Designing a minibinder for a fructose-specific IIB-like protein, round by round

The target is the fructose-specific component phosphotransferase system IIB-like protein from Aureimonas, possibly a single domain of it.

Target sequence: MPISDDTIRVMAGAVMKLQAQLQAQDLLLRGLYAERALQRGTFPQEAAEEVLGLGASLPSDPEDFEGHERHLADVRAALNAFAMTLKAQLDEARV

Starting binder, 85 residues: DDDDDDDDIAKLVADFLKNYLSYDDPDLTFSDLKEYAKATISFLRALISILEENNDDDDFDDILEKLRQVLQGYEYRYQLLIRIN

Folding the sequences together gives this model.
Amino acid sequence: MPISDDTIRVMAGAVMKLQAQLQAQDLLLRGLYAERALQRGTFPQEAAEEVLGLGASLPSDPEDFEGHERHLADVRAALNAFAMTLKAQLDEARV
Amino acid sequence: DDDDDDDDIAKLVADFLKNYLSYDDPDLTFSDLKEYAKATISFLRALISILEENNDDDDFDDILEKLRQVLQGYEYRYQLLIRIN
């Protein structure tokens, strides 16, 4: 195997930067989705259902390698969690 | 002539980070963010595939697990990005 320790270190650094970016952008996306829902007058349950629908539309390919189904399940779980948080935020905003 | 595969992979990673994780461009648009997310997903899938093909004696199990977690995060974010409009 020709990949060196130096290349592995560069890849680990890239992973750390991408993970930090994901955290920052998750917070941004939560704010943008909530603002959009408020500007459009979308009910909290409807806004959550819109996000949940993205998980149902993800492609499923039975020819894929080991772990593919688990990966898709993890993506759907993340979308479900985002939807529940968005609904909670919008429910509070209604006061 | 230094066509070392290890150096090529390191350059690929470094070039991707420089080109797609920089926020220095004042003309960056929301459409650019969608394109960056798509490019990030494609890059991660290619890198994971290369490492899986070369994962003799499970040398890369730890970094592969982290890369798969990052890929899942970017795929989830991409779905949200394409719906924000």

Every structure and every binding effect described here is inferred by computation; none has been measured.

1. Round 1 introduces R68Y/L81V, both in the binder's helix 3. The pair may leave the binder about as potent at binding the target as the current lead, which is the starting design. Arg68 sits at the edge of the interface, only just reaching the target's His71, and Tyr68 makes no lasting contact. Val81 still rests against the target's Leu29, as Leu81 does. One greasy side chain replaces another there, which plausibly explains the small effect. The lead is unchanged.

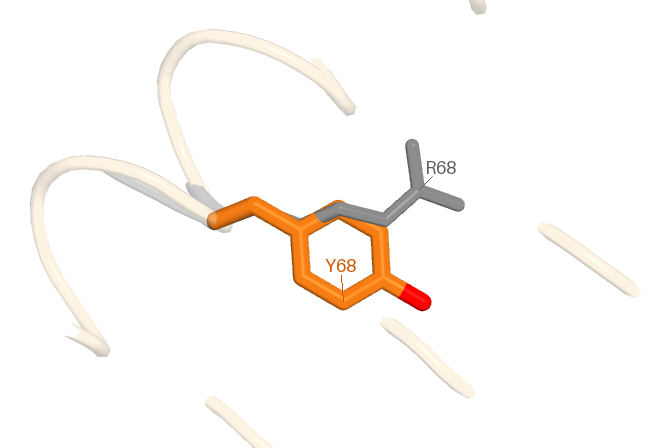
Close-up of R68Y in helix 3, with the old side chain gray and the new one orange; no target residue, which would be blue, is close enough to be drawn. The close-ups each come from a single predicted structure, whose polar contacts are dashed; the text counts only contacts that most of the models share.

2. Round 2 pairs D6Y in helix 1 with L51Y in helix 2. The modeled complex suggests that D6Y/L51Y, versus the current lead, loosens binding to the target. The binder's Asp6 is hydrogen-bonded through its side chain to the target's Ser4 and Thr7, while Leu51 lies against Met11. The variant's placement is too uncertain to read new contacts. Losing the acidic group at position 6 may contribute, but the two mutations cannot be separated. The lead stays as it was.

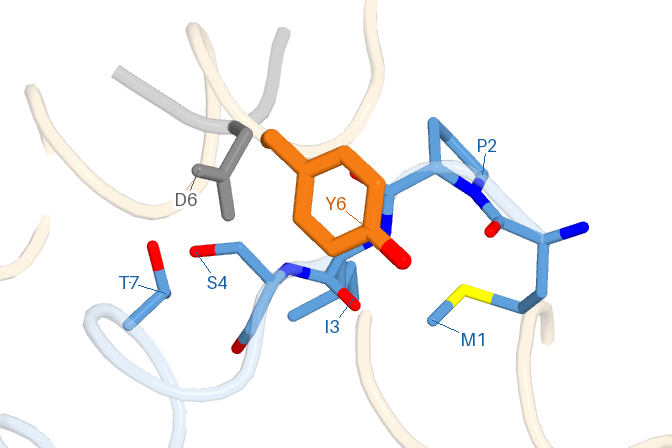
Close-up of D6Y, laid onto the earlier design's pose, with target residues Met1, Pro2, Ile3, Ser4 and Thr7.

3. Round 3 is tagged F16N/R77Y; the binder is now predicted to bind the target less readily than the current lead. Phe16, in helix 1, has only a marginal contact with the target's Leu18. Arg77, in helix 3, hydrogen-bonds to Gln25 and lies along Leu29. No reliable arrangement emerges for the variant. Tyrosine lacks arginine's positive charge, a possible reason for the decline, although F16N may share the blame. Neither mutation is kept.

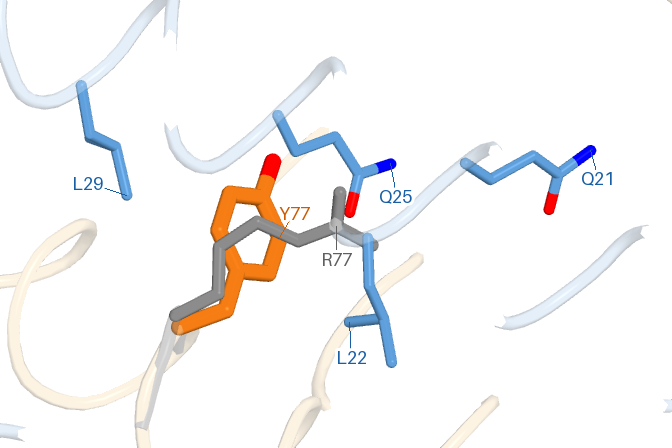
Close-up of R77Y, with target residues Gln21, Leu22, Gln25 and Leu29.

4. Y76L, in helix 3 — predicted call: worse than the current lead. Tyr76 rests on a greasy patch of the target formed by Ala78, Leu79 and Phe82. Leucine is greasy too, but it has neither the ring nor the hydroxyl. The model gives no dependable position for the changed binder, so the contacts do not explain the result. Tyr76 stays.

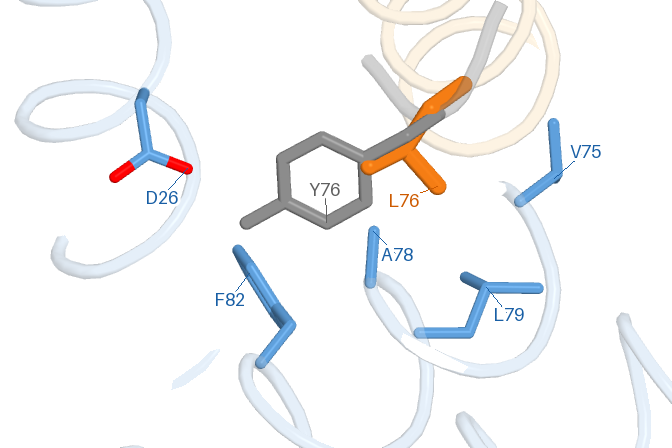
Close-up of Y76L, with target residues Asp26, Val75, Ala78, Leu79 and Phe82.

5. Here Q72V, in helix 3, is examined. Binding to the target is predicted to be enhanced by it, relative to the current lead. Gln72 touches the target's His71, Asp74 and Val75 and hydrogen-bonds to the backbone of Asp74. Val72 gives up that hydrogen bond but keeps all three neighbors. A likely reason is that a nonpolar side chain suits the surface beside Val75 better than a polar amide. Q72V is carried forward in the new lead.

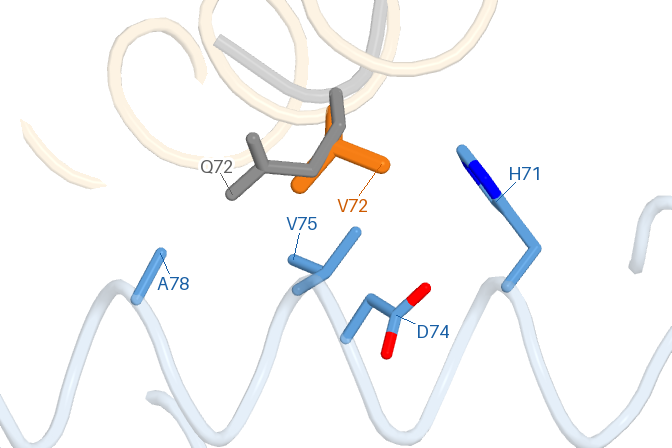
Close-up of Q72V, with target residues His71, Asp74, Val75 and Ala78.

6. Round 6 tests R77D in helix 3. It may render the binder far less potent at binding the target than the current lead. In that lead, Arg77 forms a salt bridge with the target's Asp26, hydrogen-bonds to the backbone of Leu22, and lies against Leu22, Gln25 and Leu29. The variant cannot be placed with confidence. Aspartate reverses the charge, so repulsion from Asp26 is a reasonable inference. Arg77 is retained.

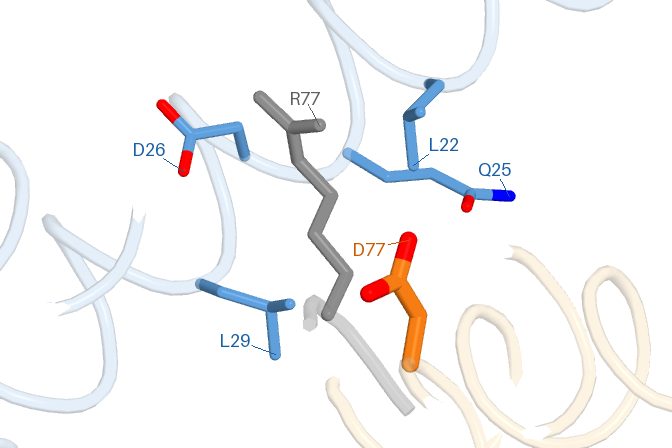
Close-up of R77D, with target residues Leu22, Gln25, Asp26 and Leu29.

7. Round 7 combines L33Y in helix 2 with L80K in helix 3. The modeled complex suggests that L33Y/L80K, versus the current lead, greatly loosens binding to the target. Leu33 has no lasting target contact, whereas Leu80 is surrounded by the target's Leu29, Tyr33, Val51, Leu79 and Phe82. The new arrangement is unresolved. Putting a charged lysine among these mostly greasy residues is probably costly, though L33Y is not ruled out as a cause. The lead does not change.

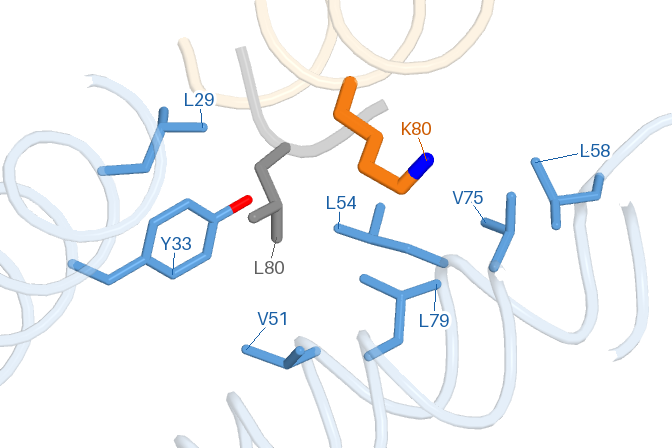
Close-up of L80K, with target residues Leu29, Tyr33, Val51, Leu54, Leu58, Val75 and Leu79.

8. Round 8 is tagged A10K/E75G; the binder is now predicted to bind the target more readily than the current lead. In helix 1, Ala10 just reaches the target's Thr7, and the longer Lys10 lies firmly against it. In helix 3, Glu75 loses its hydrogen bond to His71, leaving Gly75 with a faint contact to Val75. The added reach of lysine may help, but the gain belongs to the pair. Both mutations join the lead.

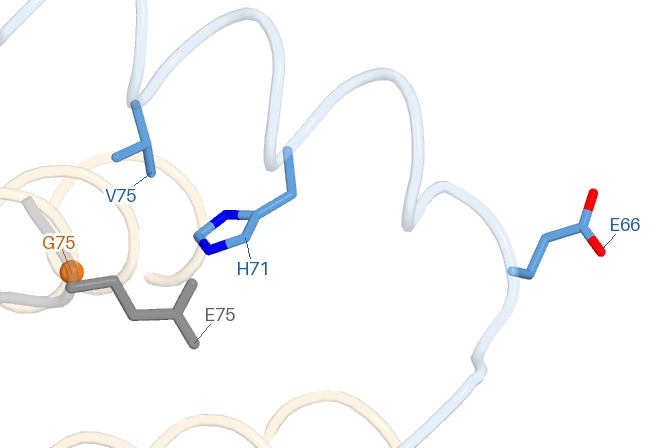
Close-up of E75G, with target residues Glu66, His71 and Val75.

9. Q79L/R83D, both in helix 3 — predicted call: no real difference from the current lead. Leu79 still meets the target's Leu58 but no longer touches Leu79 of the target. Asp83 gains a salt bridge with Arg36 and a hydrogen bond to Tyr33, while the backbone hydrogen bond to Arg36 persists. The attraction between opposite charges may be offset by losses elsewhere. The mutations are set aside.

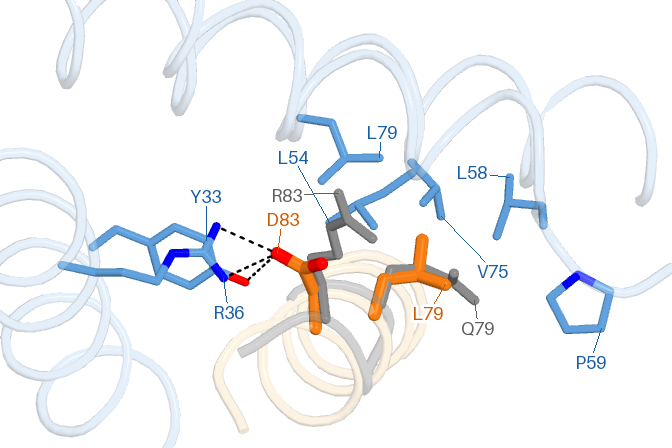
Close-up of R83D and Q79L, with target residues Tyr33, Arg36, Leu54, Leu58, Pro59, Val75 and Leu79.

10. Here Y76I, in helix 3, is examined. Binding to the target is predicted to be diminished by it, relative to the current lead. Tyr76 now hydrogen-bonds to the target's Asp26 as well as touching Ala78, Leu79 and Phe82. Ile76 loses Asp26 and Phe82 but gains Val75. Like leucine in round 4, isoleucine is a branched, greasy side chain, a type that may fit this position poorly. The lead keeps Tyr76.

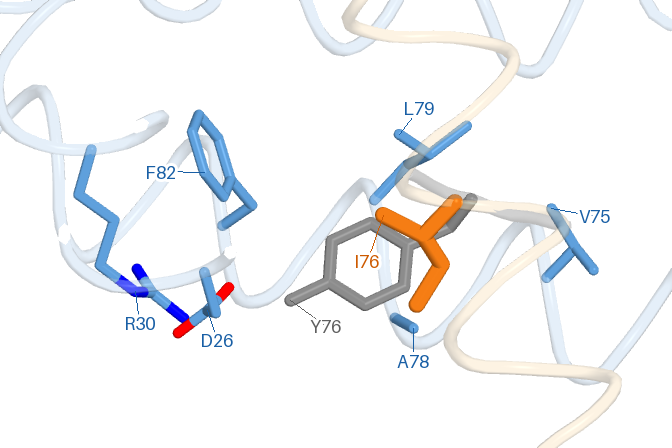
Close-up of Y76I, with target residues Asp26, Arg30, Val75, Ala78, Leu79 and Phe82.

11. Round 11 joins F60Y, in a loop, to Y76A in helix 3. The pair may render the binder more potent at binding the target than the current lead. Tyr60 keeps Phe60's contacts with the target's Ile3 and Ile8 and adds a hydrogen bond to the backbone of Ile3. Ala76 retains only Leu79. Elsewhere, the binder's Lys10 forms a salt bridge with the target's Asp6. The contacts do not show which mutation matters more. Both enter the lead.

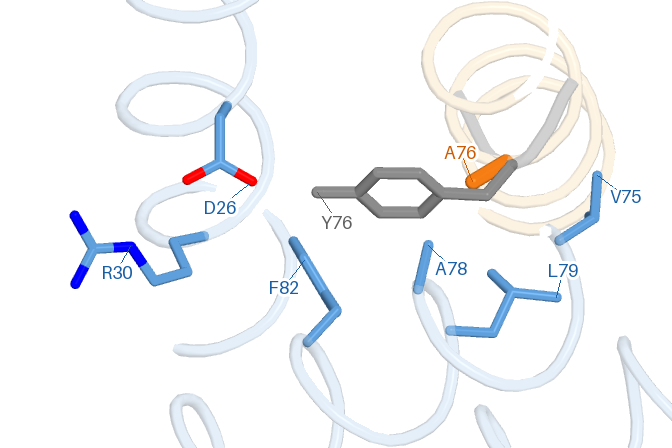
Close-up of Y76A, with target residues Asp26, Arg30, Val75, Ala78, Leu79 and Phe82.

12. Round 12 tries G73Q/G75E in helix 3. The modeled complex suggests that G73Q/G75E, versus the current lead, does not appreciably change binding to the target. Gln73 settles against the target's Leu22, which Gly73 only grazes. Glu75 restores the hydrogen bond to His71 and touches Val75. These gains may be balanced by the cost of placing polar groups beside greasy residues. The lead keeps both glycines.

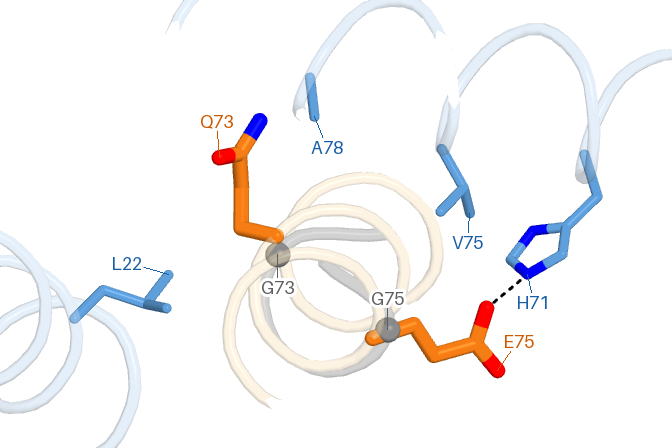
Close-up of G75E and G73Q, with target residues Leu22, His71, Val75 and Ala78.

13. Round 13 is tagged K10R/Y60E; the binder is predicted to bind the target about as before, compared with the current lead. In helix 1, Arg10 stays beside the target's Asp6 and hydrogen-bonds to Thr7, though the salt bridge made by Lys10 is no longer seen. In the loop, Glu60 keeps the hydrogen bond to the backbone of Ile3 but loses Ile8. Arginine preserves lysine's positive charge, which may help explain the tie. Neither mutation is adopted.

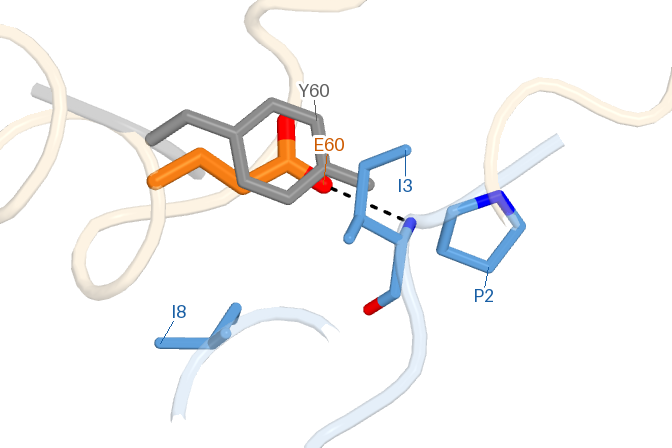
Close-up of Y60E, with target residues Pro2, Ile3 and Ile8.

14. Y60F in the loop, with A76S in helix 3 — predicted call: no clear difference from the current lead. Phe60 gives up the hydrogen bond to the backbone of Ile3 but still lies against the target's Ile3 and Ile8. Ser76 keeps Ala76's contact with Leu79. The hydrogen bond at position 60 may therefore add little, unless A76S masks its loss. The lead retains Tyr60 and Ala76.

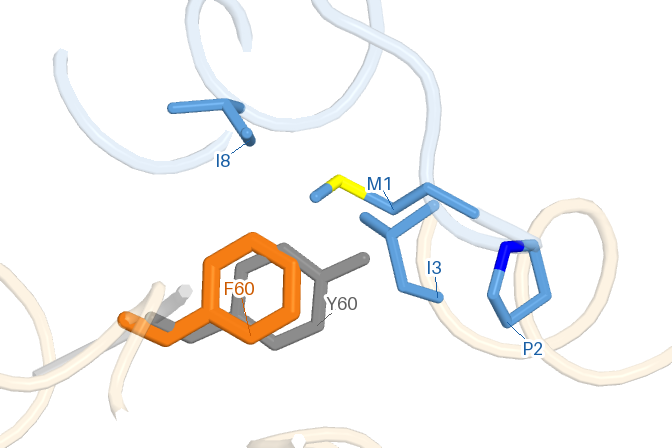
Close-up of Y60F, with target residues Met1, Pro2, Ile3 and Ile8.

15. Here A37N/G75T is examined. Binding to the target is predicted to be enhanced by it, relative to the current lead. In helix 2, Ala37 has no lasting target contact, while Asn37 hydrogen-bonds to Gln25. In helix 3, Thr75 rests against Val75 of the target, which Gly75 barely meets. A polar partner for Gln25 and added bulk beside Val75 may both help, but their shares are unknown. Both mutations are carried forward.

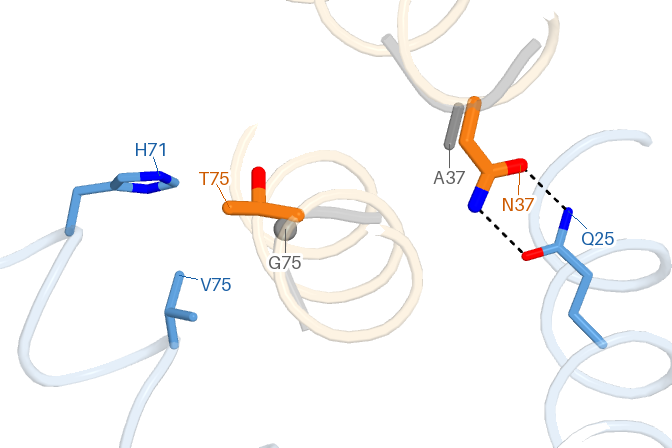
Close-up of G75T and A37N, with target residues Gln25, His71 and Val75.

16. Round 16 tests I84L, near the end of helix 3. It may render the binder about equally potent at binding the target, compared with the current lead. Ile84 touches the target's Leu32 and Tyr33; Leu84 keeps both and adds Arg36. The two side chains are similar in size and greasiness, a plausible reason for the tie. Ile84 stays in the lead.

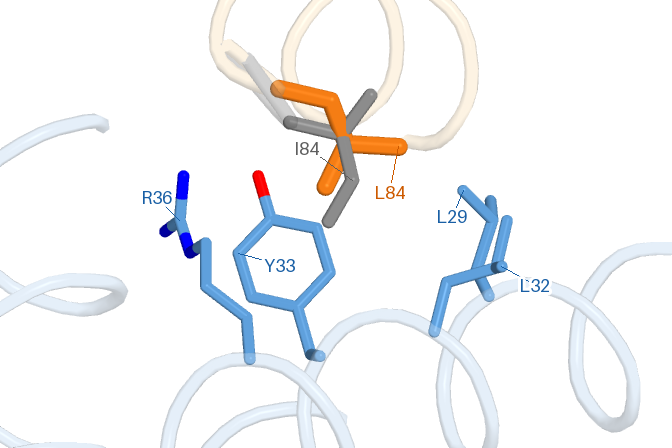
Close-up of I84L, with target residues Leu29, Leu32, Tyr33 and Arg36.

17. Round 17 combines T75Q/A76I, neighbors in helix 3. The modeled complex suggests that T75Q/A76I, versus the current lead, greatly loosens binding to the target. Gln75 exchanges Thr75's contact with Val75 for a hydrogen bond to His71. Ile76 touches both Val75 and Leu79, one more residue than Ala76 does. More contact does not help here; a bulky, branched side chain may again suit position 76 poorly, though T75Q could contribute. The lead is unchanged.

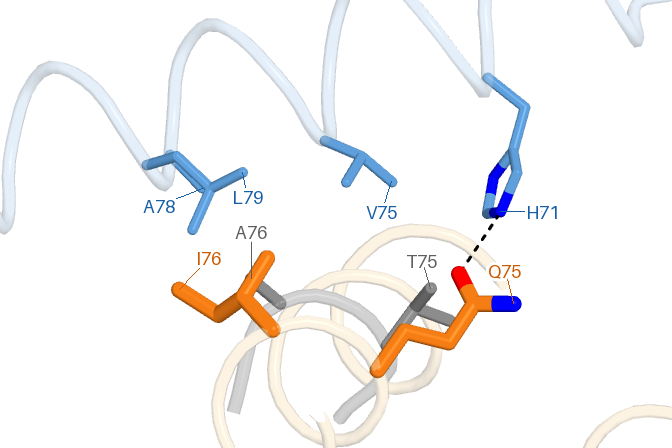
Close-up of A76I and T75Q, with target residues His71, Val75, Ala78 and Leu79.

The best design overall is the lead set in round 15, carrying A10K, A37N, F60Y, Q72V, E75T and Y76A relative to the start. It is predicted to bind far better than the starting design.

Final binder: DDDDDDDDIKKLVADFLKNYLSYDDPDLTFSDLKEYNKATISFLRALISILEENNDDDDYDDILEKLRQVLVGYTARYQLLIRIN

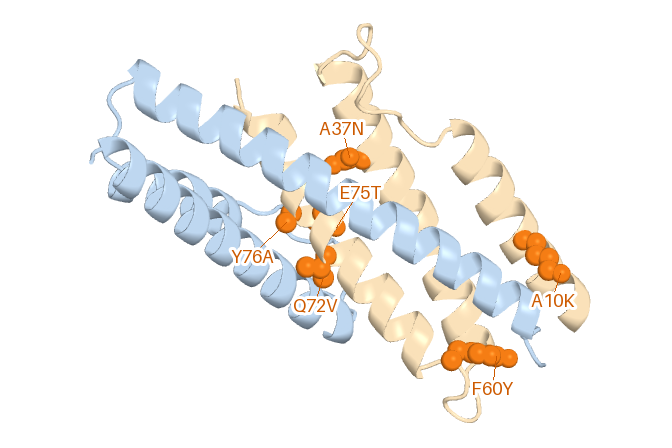
The whole final complex, target pale blue and binder pale orange, with the side chains that differ from the start as orange spheres.

What this target wants from a binder, as far as the predictions go, is a largely greasy interface with charges placed at its edges. Binder residues Leu47, Leu51 and Ile63 gather around the target's Met11, Val70 meets Leu18, and Leu80 fills a greasy region near Leu29 and Phe82. The predictions favor nonpolar side chains here and caution against a charge at position 80, though L80K was tried only alongside L33Y.

The clearest single-position lessons lie in helix 3. Position 77 favors arginine, which can pair with the target's Asp26; aspartate there is predicted to be very harmful. Position 72 favors valine over glutamine. At position 76, leucine and isoleucine each fare worse than tyrosine when tested alone. Small alanine or serine looks acceptable, but alanine arrived with F60Y, so its own benefit is unproven. Position 84 accepts isoleucine or leucine.

Other preferences are less certain. Acidic Asp6 on the binder suits the target's Ser4 and Thr7, and a positive side chain at position 10 suits the target's Asp6. Asparagine at 37 and threonine at 75 are favored as a pair. Position 60 seems tolerant: phenylalanine, tyrosine and glutamate give similar predictions in the combinations tried. Above all, a new contact is not a guaranteed gain: several mutations add one without improving the predicted binding.